The starting design was a 68-residue minibinder directed at a cyclic nucleotide-binding domain-containing protein from Embleya.

Target sequence: MFHVSGRIGLIPKQHLDRLLAFGRPVTFEPGTRLFEEDRPARSFWLVEGGSVCLDVHVPGGHPATVETLGPGELVGWSWLFPPYRWHLGGRAVGPVRAVEFDAGAVRAECERDPDFGRAINLVCAQVIADRLQASRLRLLDLYGPHHAANDDLAER

Starting binder: SSFTEEEVEEIKELLRREGRKAGLYSEEVEKEFQEILRRFKENGGVLSVADLEFLERYQLRIIAVKNS

The predicted pose of the binder on its target:
Amino acid sequence: MFHVSGRIGLIPKQHLDRLLAFGRPVTFEPGTRLFEEDRPARSFWLVEGGSVCLDVHVPGGHPATVETLGPGELVGWSWLFPPYRWHLGGRAVGPVRAVEFDAGAVRAECERDPDFGRAINLVCAQVIADRLQASRLRLLDLYGPHHAANDDLAER
Amino acid sequence: SSFTEEEVEEIKELLRREGRKAGLYSEEVEKEFQEILRRFKENGGVLSVADLEFLERYQLRIIAVKNS
């Protein structure tokens, strides 16, 4: 049985079992690009082992790494809402073991069974909210108290 | 999923300020911030997965620009 931790492990067991039944085990070699920014979101993953780096395109530069995801973490949620295109990119840092899901199949099940759909959407929202708060702390740390004394910000 | 209106406004203001510094602010971004707040209020104080993803993505882009 694949061990699931964090908020995704809080899905009621019957729904979690149904989600996992859509998954298949995959492995990725180091450096493999799992998905690209702006491409169709046809699959998503739950990391079982290893690390996946998330990256974003910045003006005038190469994609910049913004986060690293490890075991028990869900990779990607852009498949869940229109236009179903990746808002970030992702690649394997080292060897990765993951469960891969067919996004279309899972989305169709969410539509067929509203209770399942609600559970998936709720846990995805909770995971993203956690990451938003964690990333917010990183942003505040870049402009934290030792910088605030010298920052002349016009806005609140 | 347990954001108060005050917390959403604080996140919005932080992202507006830091986005301007990073050169990522535009009329389109401001429109999105206003629509997110409107939907938040309409949805009984709940941010959708899509709106949460926009906020997270925008914040990550700011961090990426600052680190580059």

Every structure and outcome here was predicted computationally, and none was tested in the laboratory.

The binder's third helix supplied most of the interface. Binder V49, L52, L55, Q59 and I63 followed a helical stretch of the target from N121 to L142, while binder E53 and R57 met the target's loop residue H87. Binder F3, I11, L14 and E18 added contacts between target A129 and Y143.

Each mutant was built on the best design so far, the template, and compared with it. Replacements were always in the binder; other numbered residues below are the target's unless marked otherwise.

## Positions 33 and 53

The first mutant, F to L at position 33 and E to D at position 53, greatly underperformed in silico. No reliable binding mode emerged. The glutamate had hydrogen-bonded to H87 and touched W77 and F81, while position 33 had no stable contact. Aspartate has a shorter reach, but neither replacement could be blamed individually.

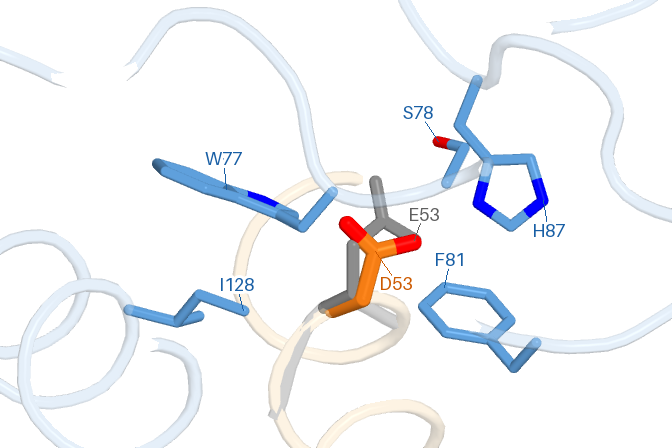
E to D at position 53, overlaid on the template's pose near target W77, F81 and H87, with the old side chain gray, the new one orange and target residues blue. The close-ups each come from a single predicted structure, whose polar contacts are dashed; some don't hold up in repeat predictions, and the text doesn't count them.

## Positions 21 and 63

The calculation strongly disfavored K to S at position 21 with I to P at position 63, and could not place the binder with confidence. The lysine had no lasting contact, but the isoleucine had rested against S135, R138, L139 and L142. Proline lacks a backbone NH and probably disturbed the helix.

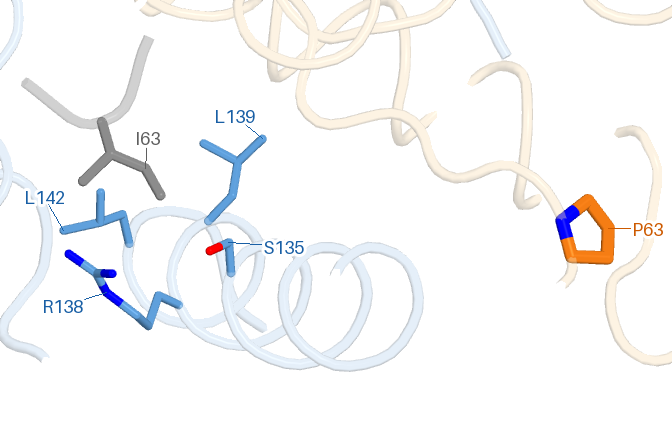
I to P at position 63, overlaid on the template's pose near target S135, R138, L139 and L142.

## Positions 52 and 57

With L to Y at position 52 and R to S at position 57, a much weaker binder was expected. Its placement was uncertain. The leucine had fitted against A125, I128 and A129, where tyrosine may have been too bulky, and serine offered less reach toward H87 than arginine.

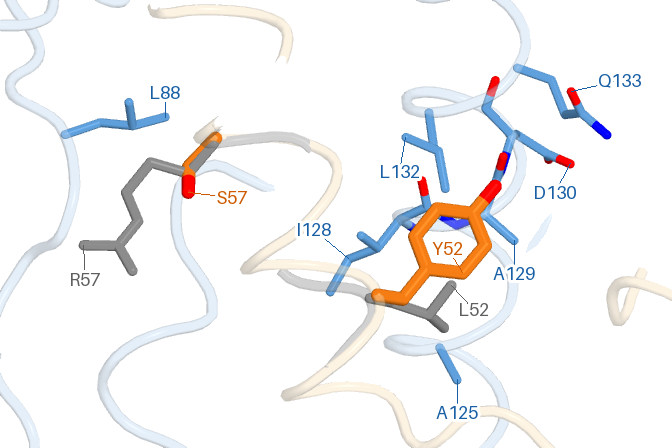
L to Y at position 52 and R to S at position 57, overlaid on the template's pose near target L88, A125, I128 and A129.

## Positions 60 and 63

L to V at position 60 plus I to W at position 63 underperformed badly in silico, leaving no dependable pose. Valine might have fallen short of V66, the leucine's partner, while tryptophan might have crowded the surface around L139.

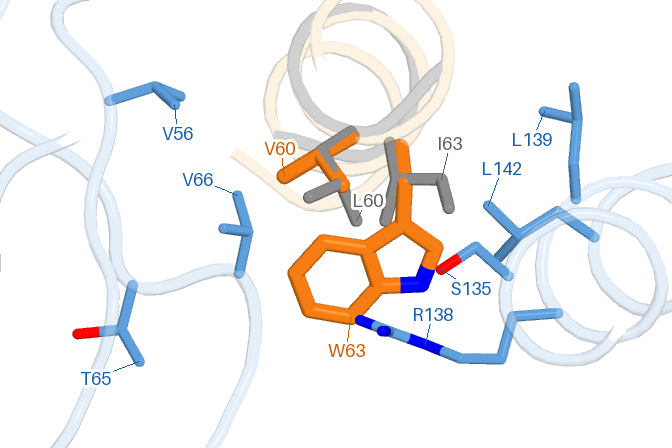
L to V at position 60 and I to W at position 63, overlaid on the template's pose near target V66, R138 and L139.

## Positions 3, 18, 53 and 57

This mutant combined F to N at position 3, E to D at 18, E to K at 53 and R to W at 57, and was heavily disfavored by the calculation. The complex was poorly defined. Possible costs included losing the ring against A129 and Q133, shortening the reach to L139 and Y143, and reversing the charge beside H87.

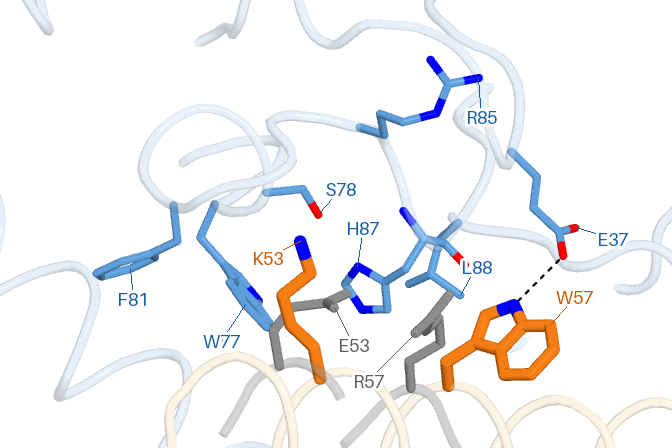
E to K at position 53 and R to W at position 57, with target W77, F81, H87 and L88.

## Positions 3, 7, 21 and 52

F to Y at position 3, E to R at 7, K to A at 21 and L to F at 52 gave a far weaker expected binder, with no trustworthy pose. A ring again replaced the leucine facing A125 and A129. The new arginine might also have been repelled by R136, which the glutamate had only grazed.

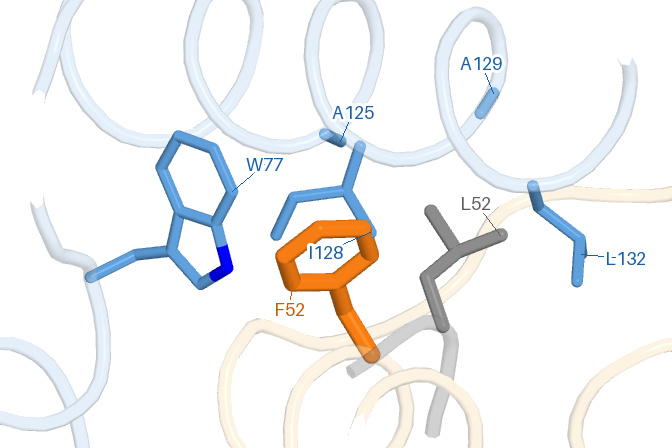
L to F at position 52, overlaid on the template's pose near target A125, I128 and A129.

## Positions 14, 57, 59 and 60

Together, L to I at position 14, R to S at 57, Q to K at 59 and L to G at 60 sharply underperformed in silico. No convincing arrangement was found. The glutamine had hydrogen-bonded to the backbone of L132, and lysine would bring positive charge near R136. Glycine removed the side chain touching V66 and may have loosened the helix.

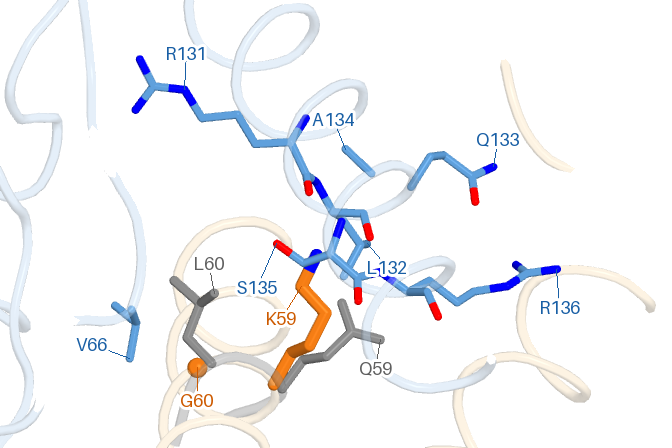
Q to K at position 59 and L to G at position 60, overlaid on the template's pose near target V66, L132 and R136.

## Positions 53 and 57

E to D at position 53 with R to W at position 57 outperformed the template in silico. Aspartate kept the hydrogen bond to H87, added one to W77 and still touched F81. Tryptophan lay against H87, as arginine had, and also hydrogen-bonded to its backbone. The added bonds plausibly explained the gain, although each replacement had already appeared in a disfavored combination. Both were carried forward in the new template.

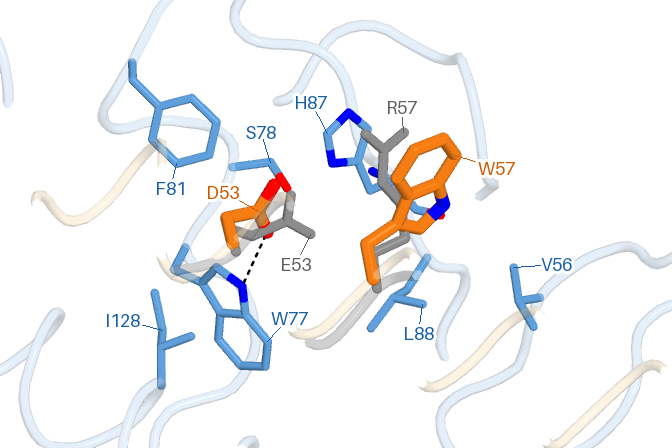
E to D at position 53 and R to W at position 57, with target W77, F81 and H87.

## Positions 14, 52, 59 and 63

The calculation strongly disfavored L to G at position 14, L to Y at 52, Q to R at 59 and I to R at 63. The binder shifted. Glycine lost L139 and L140, and tyrosine left the A125 patch for L132 and R136. Arginine at 59 gave up the bond to L132 and approached the like-charged R138, while arginine at 63 merely brushed V66.

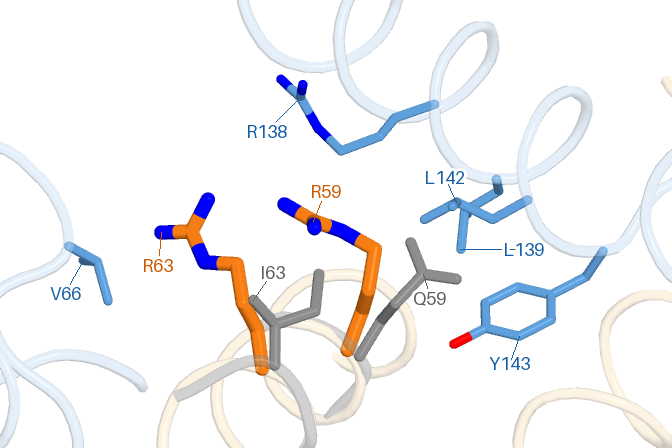
Q to R at position 59 and I to R at position 63 near target V66, R138 and L139, with the old binder overlaid on the new pose.

## Positions 18, 55, 63 and 67

Much weaker binding was expected from E to W at position 18, L to I at 55, I to D at 63 and N to M at 67. The pose was unresolved. Aspartate would set a charge against the nonpolar L139, and tryptophan would add bulk beside it. The branching of isoleucine at 55 might have altered the fit against L132.

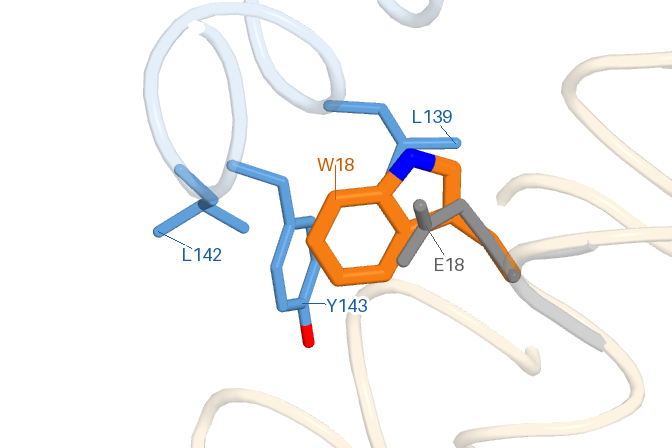
E to W at position 18, overlaid on the template's pose near target L139, L142 and Y143.

## Positions 14, 49, 56 and 66

A mutant carrying L to D at position 14, V to I at 49, E to P at 56 and K to R at 66 underperformed severely in silico and could not be positioned reliably. The likeliest liabilities were a charge facing L139 and L140 and a proline within the main binding helix. These obscured the milder changes beside L80 and Y143.

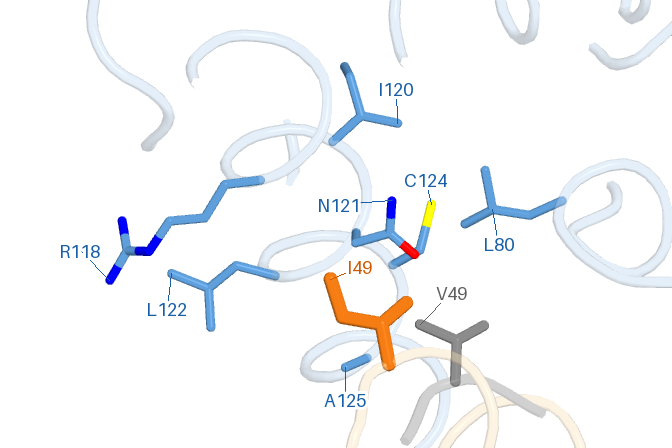
V to I at position 49, overlaid on the template's pose near target L80, N121, C124 and A125.

## Positions 52 and 55

L to E at position 52 with L to I at position 55 was disfavored by a wide margin in the calculation. Isoleucine preserved the contact with L132. Glutamate also touched L132 but abandoned A125, I128 and A129, suggesting that this nonpolar patch suited a charge poorly.

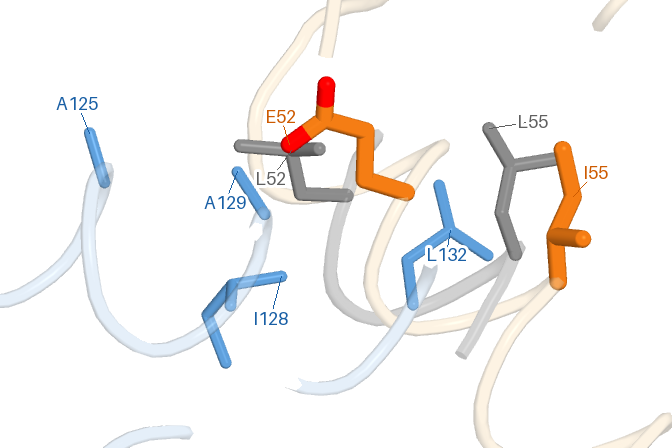
L to E at position 52 and L to I at position 55, with target A125, I128, A129 and L132.

## Positions 3 and 24

After F to S at position 3 and L to F at position 24, the binder was expected to be far weaker, and its location was unclear. The leucine had scarcely reached P59, so losing the ring that covered A129 and Q133 seemed the likelier cause.

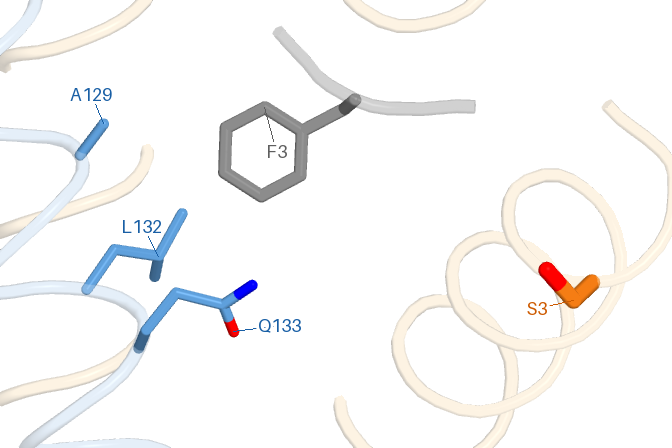
F to S at position 3, overlaid on the template's pose near target A129, L132 and Q133.

## Positions 2, 6, 12 and 33

The calculation favored S to N at position 2, E to K at 6, K to I at 12 and F to L at 33. None touched the target steadily, before or after, so direct contacts did not explain the gain. Elsewhere, binder E56 traded contact with I128 for a hydrogen bond to S135, binder I62 reached L139, and binder V49 lost C124.

All four replacements entered the template. It now held both replacements from the first mutant, a reminder of how much context mattered.

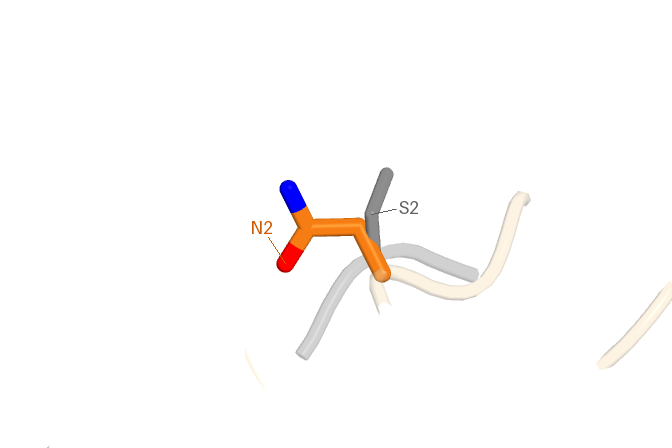
S to N at position 2, with no target residue near enough to draw.

## Positions 17, 52, 56 and 62

R to Q at position 17, L to F at 52, E to D at 56 and I to V at 62 greatly underperformed in silico. The binder moved, and phenylalanine left A125 and A129 for a site including W77, R131 and L132. Valine lost L139. Aspartate formed salt bridges with R131 and R138, but these apparently could not offset the disturbed packing.

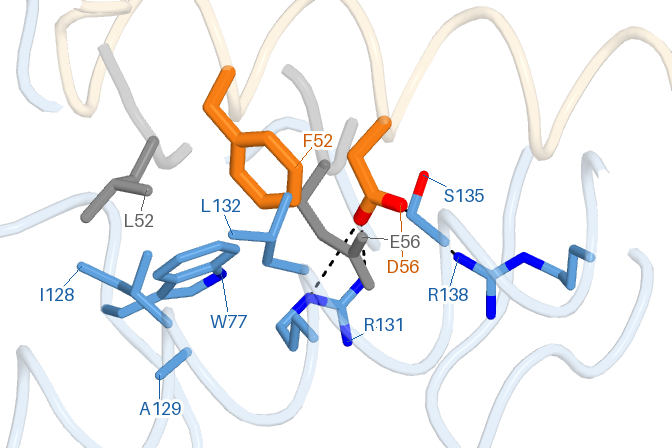
L to F at position 52 and E to D at position 56, with target W77, R131, L132 and R138.

## Positions 1 and 62

S to H at position 1 and I to W at position 62 produced a much weaker expected binder. Position 1 still only skimmed A129. Tryptophan kept L139 and added Y143, but binder E18 lost L139 and binder E56 lost its bond to S135. The large ring may have unsettled the surrounding fit.

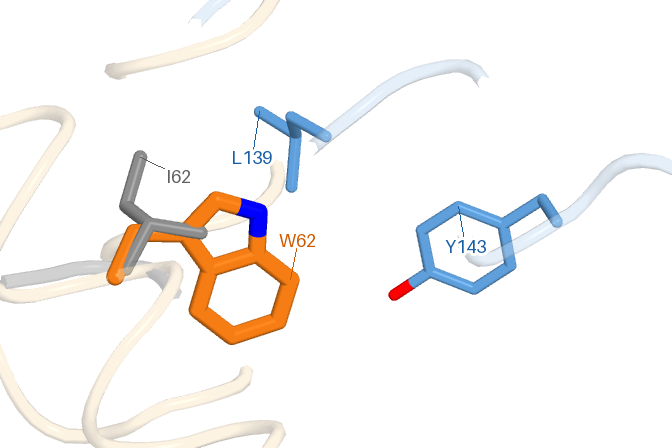
I to W at position 62, with target L139 and Y143.

## Positions 17 and 63

R to Y at position 17 with I to Y at position 63 was disfavored by the calculation, though less severely. Tyrosine at 17 made a new contact with Y143. Tyrosine at 63 kept R138 and reached L142 but lost S135 and L139, which perhaps outweighed the additions.

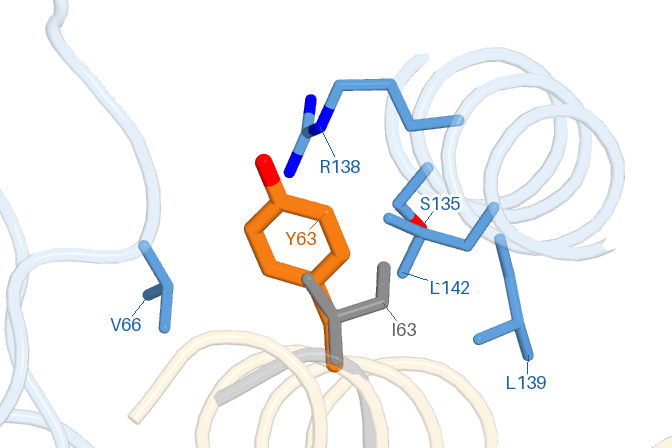
I to Y at position 63, with target S135, R138, L139 and L142.

## What the target favored

The best design carried binder N2, K6, I12, L33, D53 and W57. It far outperformed the start in silico, and its interface was predicted with confidence.

Final binder: SNFTEKEVEEIIELLRREGRKAGLYSEEVEKELQEILRRFKENGGVLSVADLDFLEWYQLRIIAVKNS

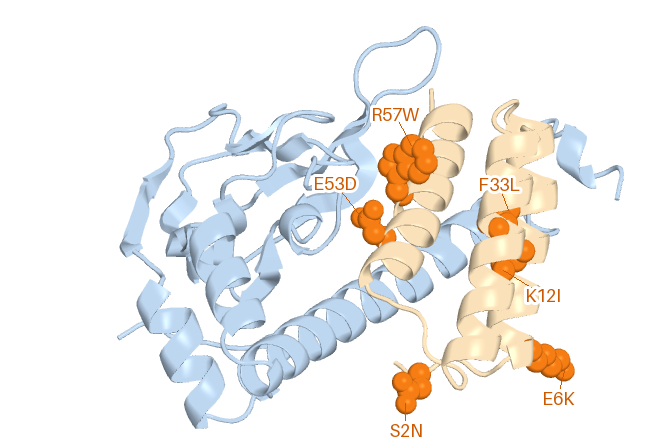
The whole final complex, with the target pale blue, the binder pale orange and side chains differing from the start as orange spheres.

Every mutant changed several residues, so preferences at single positions remained inferences. The predictions favored a nonpolar face along the target's helical stretch: binder V49 by L80 and F81, binder L52 on A125, I128 and A129, binder L55 on L132, and binder L14, I62 and I63 around L139. Binder F3 covered A129 and Q133, and binder L60 met V66.

For polar contacts, they favored binder D53 bonding to W77 and H87, paired with binder W57 against H87, and retained binder Q59 bonding to the L132 backbone and S135. Designs were disfavored when they carried rings or a charge at position 52, any tested substitute for isoleucine at 62 or 63, a positive charge at 59, or proline or glycine in the third helix.